Q: The target is the thiamine biosynthesis protein ThiS from Gammaproteobacteria: MEISVNGEVMTVPADVTTVAALIDRLDIAHRKYFIIEKNREVVMKEDYATEPVRANDCFEIVHFVGGG

The starting antibody Fv is: VH: EVQLVESGAEVKKPGSSVKVSCKASGGNFSRSTISWVRQAPGQGLEWMGRIHPLVGLVRYAQKFQGRVTITADESTSTAYMELSSLRSEDTAVYYCARWERISPDTYDEYWGQGTTVTVSS VL: QSALTQPASVSGSLGQSVTISCTGTSSDVGRLGRVSWYQQHPGKAPNLMIYDTNRPSGVSNRFSGSKSGNTASLTISGLQAEDEADYYCSSFAINSGDVFGGGTKLTVL

Structure prediction before any mutation:
């Protein structure tokens, strides 16, 4: 299925059905300083395992550099 | 029961700044996305940016990058939009809007009444 | 970056149906686009009528959204005088947030 991540279209396997699975595929699961928006809505960390990923979803992933 | 009340009309001179407030009631302000949209007289809608108050994430439309600042105060449930270096083409009604997820596939969006900003010399 | 194209005006008679189009790219409207529709009466704030293909609470089932190729459509059936308004489509644009179409003035005859 096709999705958008940070303005770039990508194809992910159909078994990438949750935000947690997407995070693993993008190889960012080890990072602690990021925010994910799905279709203009922030997805909170406690919801990653249950928040669905569907065809044509638009993701924005924001990385923060820890200052302190 | 969700309501957005914006600050009153403003008359400004070119080169100055304006800061419009949007006070929310009902719902969960900190987890809501607040957008700012403007409309010049006789013209269409123009998205300016959005903020997620809890995480502090802010996005700006490219056209306004560098002139607009969007902030939120969780303690007062109020969002702010400040537009600097005003010029006559910034004369518009400025709306705040709150997007709220009702169910996995259903969303509502609530709008403030609009704030008229007039830029004239 | 991508513009959404709407007709400047459409008209229809009471009780009939009208369709308003919104054309963009595959990323704005097509497979990846999520298009919303707003109604705006003179002097009032816009009101969300359709998000993607879903109706918000309180929106009449006379309003429906659909999409084919790179064109989204708002259909208003059983046209009433109160439907005379401006209608805007919007999409979640890649890298820039929401983008609005230029708007369509609906005249009810």
């Amino acid at each position: 299925m096709e999705i958008s991540v940070n303005g770039e279209v990508m194809t992910v396997p159909a078994d990438v059905t949750t935000v947690a699975a997407l995070i693993d595929r993008l190889d960012i699961a080890h990072r602690k300083y990021f925010i994910i928006e799905k279709n203009r809505e922030v997805v909170m960390k406690e919801d990653y395992a249950t928040e669905p990923v569907r065809a044509n979803d638009c993701f924005e992933i924001v990385h923060f550099v820890g200052g302190g | 029961e969700v309501q957005l009340v914006e600050s009153g009309a403003e008359v400004k001179k070119p080169g100055s700044s304006v800061k419009v407030s949007c006070k929310a009631s009902g719902g969960n302000f900190s987890r809501s996305t607040i957008s700012w949209v403007r409309q010049a007289p006789g013209q269409g809608l123009e998205w300016m940016g959005r903020i997620h108050p809890l995480v502090g994430l802010v996005r700006y439309a490219q056209k306004f990058q560098g002139r607009v600042t969007i902030t939120a105060d969780e303690s007062t449930s109020t969002a702010y939009m400040e537009l600097s270096s005003l010029r006559s083409e910034d004369t518009a009604v400025y709306y705040c809007a709150r997007w709220e997820r009702i169910s996995p596939d259903t969303y509502d969006e609530y709008w403030g009444q609009g704030t008229t900003v007039t830029v004239s010399s | 970056q991508s513009a959404l194209t709407q007709p400047a005006s459409v008209s229809g008679s009471l009780g009939q149906s009208v369709t308003i189009s919104c054309t963009g790219t595959s990323s704005d409207v097509g497979r990846l686009g999520r298009v919303s529709w707003y109604q705006q009466h003179p002097g009032k704030a816009p009101n969300l009528m359709i998000y993607d293909t879903n109706r918000p609470s309180g929106v009449s089932n006379r309003f429906s959204g659909s999409k084919s190729g790179n064109t989204a459509s708002l259909t208003i059936s059983g046209l009433q005088a109160e439907d005379e308004a401006d209608y805007y489509c919007s999409s979640f644009a890649i890298n820039s947030g929401d983008v609005f179409g230029g708007g369509t003035k609906l005249t009810v005859l």

A: Every structure discussed here is a computed model, and every binding outcome is predicted from those models rather than measured.

Q: Numbering each chain sequentially, with H: and L: marking the antibody's heavy and light chains, round one puts phenylalanine in place of L:Leu32 and lysine in place of L:Arg34. The leucine touches target Ile3 and Val9, while the arginine hydrogen-bonds to Asn39 and pairs with Asp57. What happens?

A: The pair outperforms the start in silico and becomes the running best. L:Phe32 adds target Glu2, Ser4, Asn56 and Cys58 to the leucine's contacts, and L:Lys34 bonds to the Asn56 backbone instead. Broader coverage may help, though neither edit is tested alone.

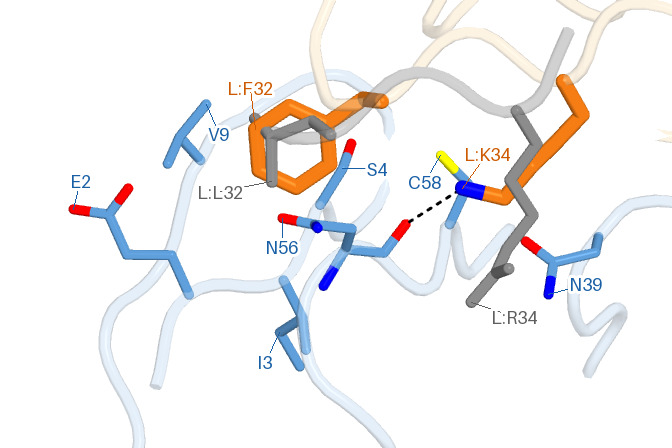
Phenylalanine in place of L:Leu32 and lysine in place of L:Arg34, with old side chains gray, new ones orange, and target residues including Ile3, Val9 and Asn56 blue. Throughout, dashed lines are the polar contacts of just the one model drawn; a bond that most other predictions lack is treated as absent in the text.

Q: Round two tries tryptophan in place of H:His52, which touches target Val42, and tyrosine in place of L:Arg31, which pairs with Glu2 and bonds to Asn56. Does that matter?

A: The calculation sees little difference, so the running best stays. Both rings rest against the same partners, but the polar bonds vanish and H:Leu57 loses its contacts. These changes don't explain the tie.

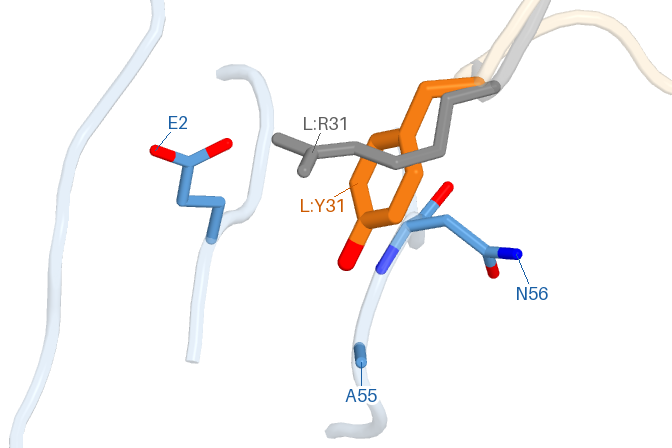
Tyrosine in place of L:Arg31, with target Glu2, Ala55 and Asn56.

Q: Round three puts leucine in place of both L:Phe32, which covers the target patch around Ile3 and Val9, and L:Asp98, which forms a salt bridge with Arg40. How does it fare?

A: It comes out about level and isn't kept. L:Leu32 reaches only target Val9 and Asn56, and L:Leu98 leans on Arg40 without the charge pairing. A hydrogen bond gained between H:Thr33 and the Arg40 backbone may partly compensate.

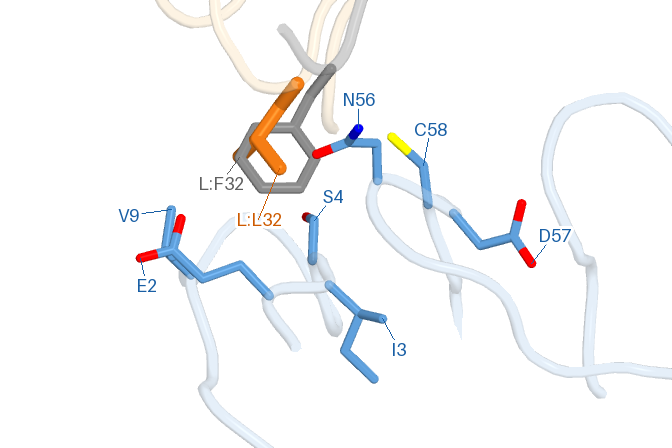
Leucine in place of L:Phe32, with target residues including Ile3, Val9 and Asn56.

Q: Round four has tyrosine in place of H:Val55, which nestles against target Ile35, Val42 and Met44, and leucine in place of L:Lys34, which bonds to the Asn56 backbone. The result?

A: It is strongly disfavored by the calculation. The modelled complex is too uncertain to read contacts from. Tyrosine might crowd the hydrophobic patch, or leucine might suit its polar surroundings poorly.

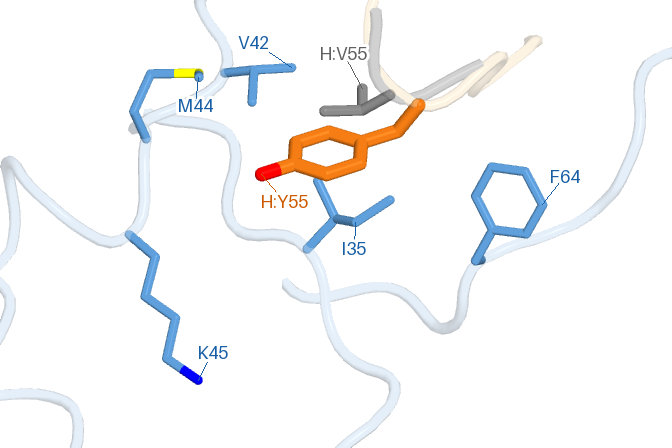
Tyrosine in place of H:Val55, with target residues including Ile35, Val42 and Met44.

Q: In round five, it's arginine in place of H:Trp99, which lies against target Glu41, and proline in place of L:Gly97, which has no consistent partner. What follows?

A: The calculation favors this pair, and both edits join the running best. H:Arg99 forms a salt bridge with target Glu41, which also gains a hydrogen bond from H:Thr33. Matching that negative charge plausibly helps, though L:Pro97, still without a partner, could contribute by stiffening its loop.

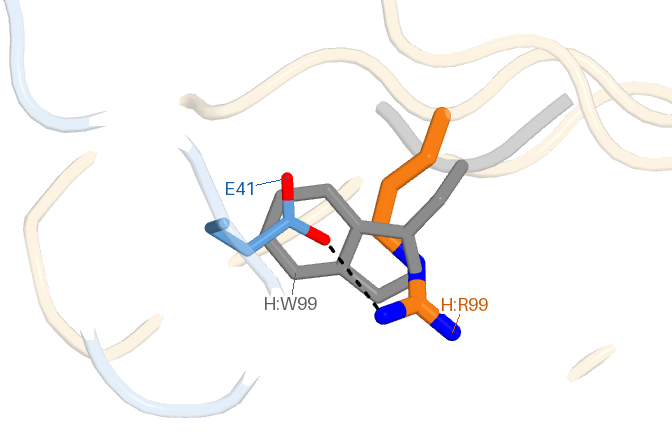
Arginine in place of H:Trp99, with target Glu41.

Q: Round six brings arginine in place of H:Thr33, that hydrogen-bond partner of target Glu41, and glutamate in place of L:Phe92, which rests on Asn39 and Arg40. How does it compare?

A: It underperforms in silico and is dropped. H:Arg33 pairs with target Glu41 and bonds to the Arg40 backbone, while L:Glu92 loses Asn39 and touches Arg40 without a salt bridge. Trading a ring for an unpaired charge may outweigh the new bonds.

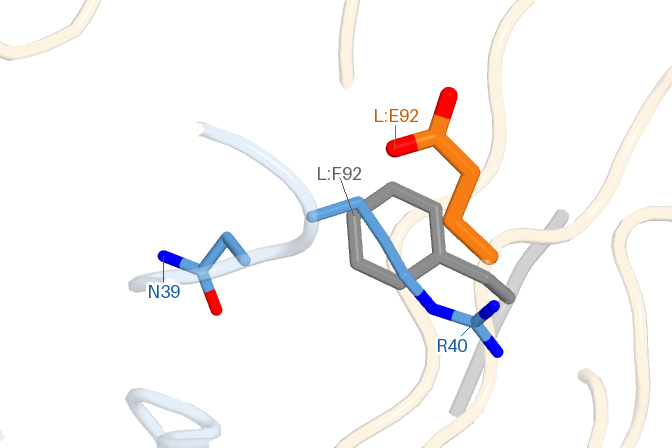
Glutamate in place of L:Phe92, with target Asn39 and Arg40.

Q: What about round seven, with leucine in place of L:Phe32 and arginine in place of L:Lys34? The ring now touches target Ile3, Ser4, Val9 and Asn56, and the lysine touches Asn39.

A: The prediction is essentially unchanged, and the running best stands. L:Leu32 has no stable contact, but L:Arg34 keeps target Asn39, pairs with Asp57 and bonds to the Ala55 backbone. Since this reverses round one, that earlier advantage seems to depend on the surrounding sequence.

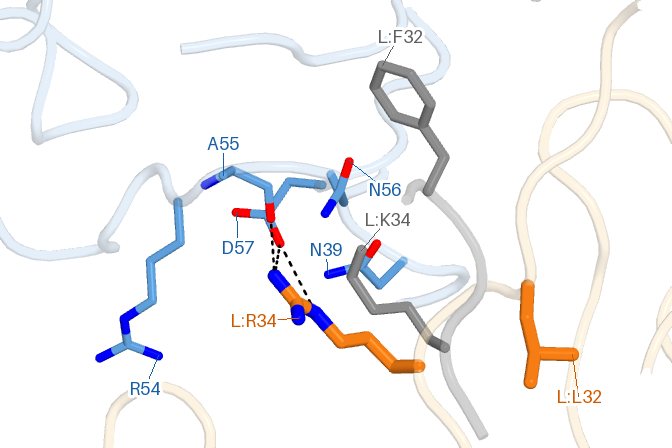
Leucine in place of L:Phe32 and arginine in place of L:Lys34, with the old binder overlaid on the new pose and target residues including Asn39, Ala55 and Asp57.

Q: Round eight places arginine in place of H:His52, which contacts target Val42, and leucine in place of L:Ile94, which contacts Ser4. What is predicted?

A: It underperforms by a wide margin in silico. H:Arg52 keeps target Val42 and adds bonds to Glu37 and Arg40. L:Leu94 leaves Ser4, and its backbone bonds to Arg40 while L:Ala93's stops doing so. The light-chain loop may be shifting unfavorably, despite the added salt bridges elsewhere.

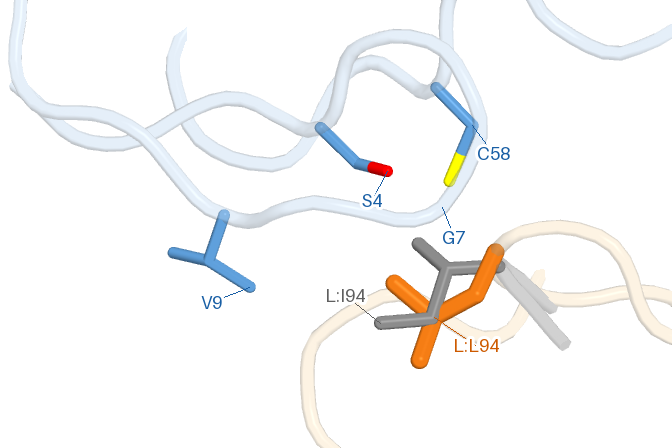
Leucine in place of L:Ile94, with target Ser4, Gly7, Val9 and Cys58.

Q: Round nine uses phenylalanine in place of H:Asp105, which pairs with target Arg54, and lysine in place of L:Phe32, which covers Ile3, Ser4, Val9 and Asn56. Where does that land?

A: The calculation disfavors it. H:Phe105 lies against target Arg54 without the salt bridge, and L:Lys32 retains only Val9. Either the lost pairing or a charge on a partly hydrophobic patch could be responsible.

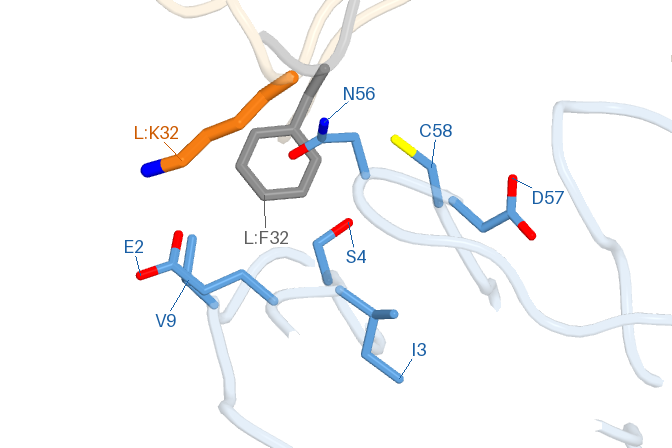
Lysine in place of L:Phe32, with target residues including Ile3, Ser4 and Val9.

Q: Round ten has glutamine in place of H:Arg101, a salt-bridge partner of target Glu51, and tryptophan in place of H:Pro104, which touches Pro52. Any effect?

A: It roughly ties the running best and isn't adopted. H:Gln101 only grazes target Glu51, whereas H:Trp104 spreads across Asp47, Thr50, Glu51 and Pro52. The extra packing may offset the missing salt bridge.

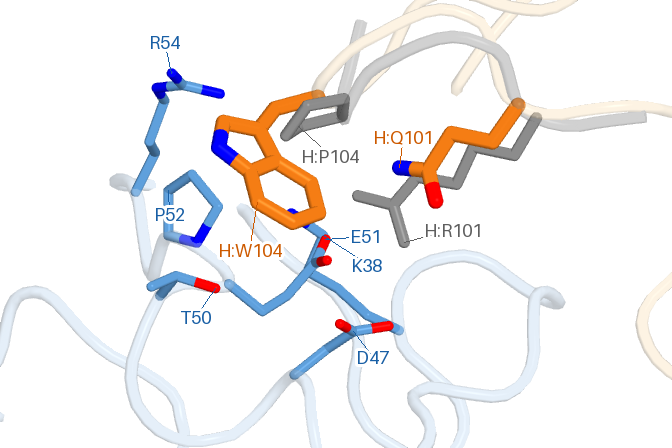
Tryptophan in place of H:Pro104 and glutamine in place of H:Arg101, with target residues including Asp47, Glu51 and Pro52.

Q: For round eleven, take tryptophan in place of H:Arg99, which pairs with target Glu41, and serine in place of L:Ile94, which touches Ser4. What then?

A: This version is disfavored by the calculation. L:Ser94 hydrogen-bonds to target Ser4, but H:Trp99 scarcely reaches Glu41, and H:Thr33 loses its bond there too. Leaving that acid without these partners is a likely cost.

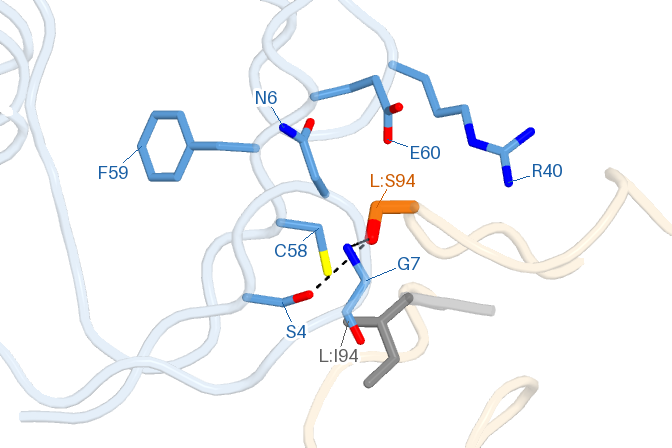
Serine in place of L:Ile94, with target residues including Ser4, Gly7 and Cys58.

Q: Round twelve puts glutamate in place of H:Arg50, which pairs with target Glu37 beside the like-charged Arg40, and tyrosine in place of H:Asp105, which pairs with Arg54. How does that go?

A: Neither design has a clear computed edge, so nothing carries forward. H:Glu50 pairs with target Arg40 but sits near Glu37, apparently exchanging one attraction and repulsion for another. H:Tyr105 bonds to Lys38 and Asp57 and rests against Pro52 and Arg54, while two light-chain backbone bonds to Arg40 disappear.

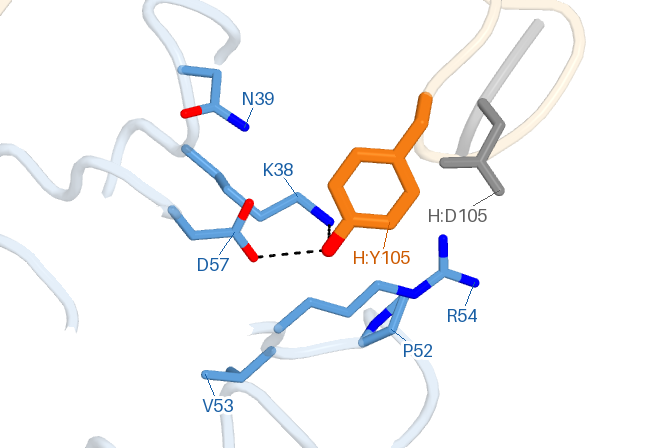
Tyrosine in place of H:Asp105, with target residues including Lys38, Arg54 and Asp57.

Q: Round thirteen combines lysine in place of H:Arg101, the partner of target Glu51, with serine in place of L:Ile94, which lies against Ser4. The verdict?

A: It performs about equally in silico, leaving the running best intact. H:Lys101 preserves the salt bridge, and L:Ser94 bonds to target Ser4 and the Gly7 backbone while touching Cys58. Serine seems tolerable here, hinting that round eleven suffered more from losing H:Arg99.

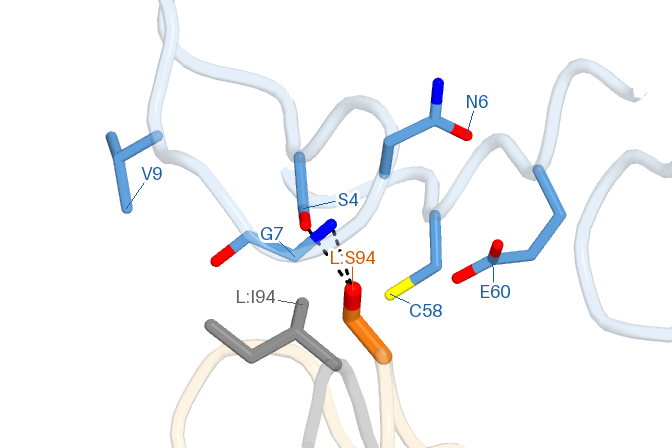
Serine in place of L:Ile94, with target residues including Ser4, Gly7 and Val9.

Q: Round fourteen tries tyrosine in place of H:Arg31 and lysine in place of H:Arg101. Those arginines pair with target Glu46 and Glu51, respectively. What comes of it?

A: This design outperforms the running best in silico and replaces it. H:Tyr31 gives up target Glu46 to settle against Met44, while H:Lys101 holds Glu51. A ring against methionine may be worth more than the former salt bridge, although the gain belongs to the pair.

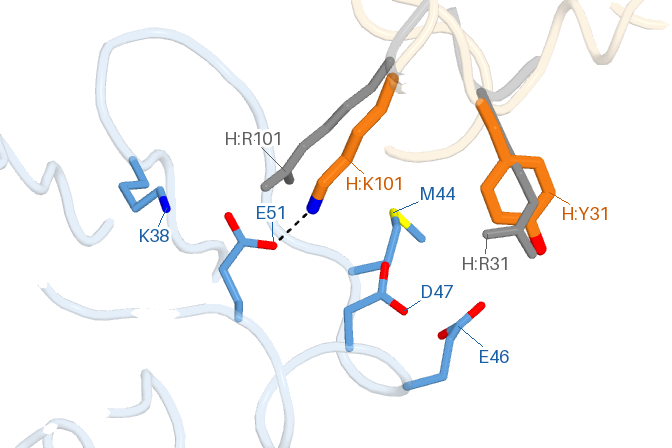
Tyrosine in place of H:Arg31 and lysine in place of H:Arg101, with target residues including Met44, Glu46 and Glu51.

Q: Round fifteen puts tyrosine in place of both H:Arg99 and H:Lys101, which form salt bridges with target Glu41 and Glu51. How does it do?

A: The calculation disfavors it heavily. Each tyrosine touches the corresponding glutamate, and H:Tyr101 adds a hydrogen bond, but both salt bridges are gone, as is one between L:Lys34 and target Asp57. Neutral contacts appear to be poor substitutes when both charges are removed together.

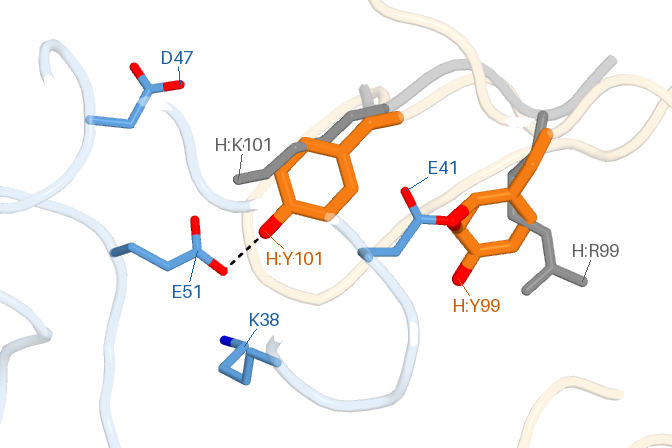
Tyrosine in place of both H:Arg99 and H:Lys101, with target Lys38, Glu41, Asp47 and Glu51.

Q: Round sixteen has aspartate in place of H:Tyr31, which rests on target Met44, and lysine in place of H:Arg50, which pairs with Glu37 and bonds to the Arg40 backbone. What happens?

A: It underperforms in silico and is set aside. Neither new residue holds a consistent contact, and L:Phe92 loses target Asn39 and Cys58. Aspartate probably suits methionine poorly, and lysine may lack the reach and bonding geometry that arginine uses here.

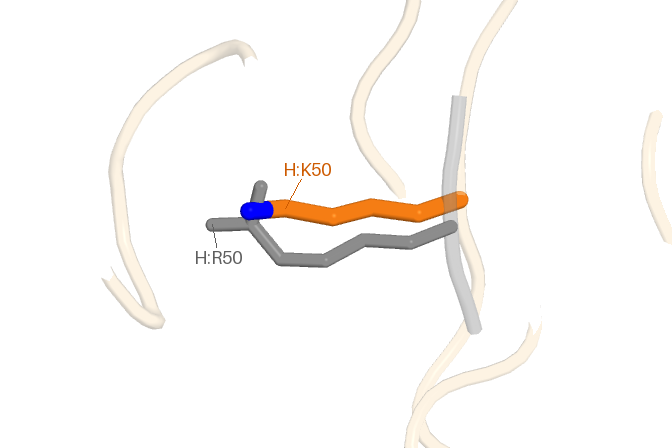
Lysine in place of H:Arg50, with the old binder overlaid on the new pose and no target residue near enough to draw.

Q: Which design is best overall?

A: The one from round fourteen, carrying H:Tyr31, H:Arg99, H:Lys101, L:Phe32, L:Lys34 and L:Pro97. It far outperforms the start in silico, and its interface is predicted with moderate confidence.

Its sequence is: VH: EVQLVESGAEVKKPGSSVKVSCKASGGNFSYSTISWVRQAPGQGLEWMGRIHPLVGLVRYAQKFQGRVTITADESTSTAYMELSSLRSEDTAVYYCARREKISPDTYDEYWGQGTTVTVSS VL: QSALTQPASVSGSLGQSVTISCTGTSSDVGRFGKVSWYQQHPGKAPNLMIYDTNRPSGVSNRFSGSKSGNTASLTISGLQAEDEADYYCSSFAINSPDVFGGGTKLTVL

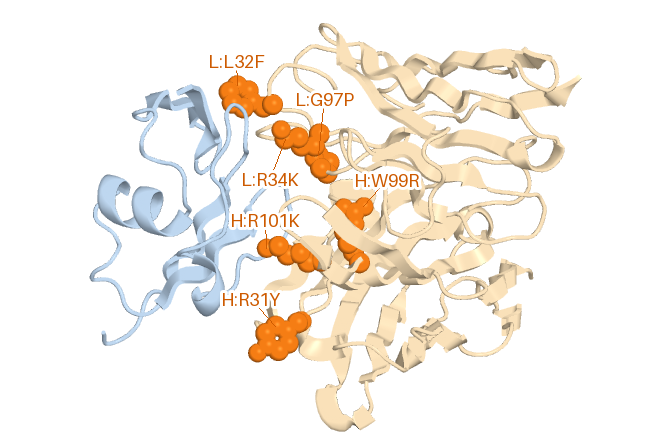
The whole final complex, with the target pale blue, the binder pale orange and side chains that differ from the start as orange spheres.

Q: So what does this target want from a binder?

A: The predictions favor positive side chains facing its acids: H:Arg99 at target Glu41, lysine or arginine at H:101 for Glu51, and H:Arg50 and H:Arg59 at Glu37. They also favor hydrophobic packing, with compact H:Val55 on target Ile35, Val42 and Met44, H:Tyr31 on Met44, and L:Phe92 across Asn39, Arg40 and Cys58. L:Phe32 covers the target's Ile3 and Val9 patch, though leucine there can do as well alongside L:Arg34.

Because edits come in pairs, the warnings are tentative. The largest predicted losses follow removing both charges at H:99 and H:101, combining H:Tyr55 with L:Leu34, and combining H:Arg52 with L:Leu94. Designs with a charge replacing the ring at H:31, L:32 or L:92 are also disfavored. An individual salt bridge can be expendable, particularly where new packing accompanies its loss.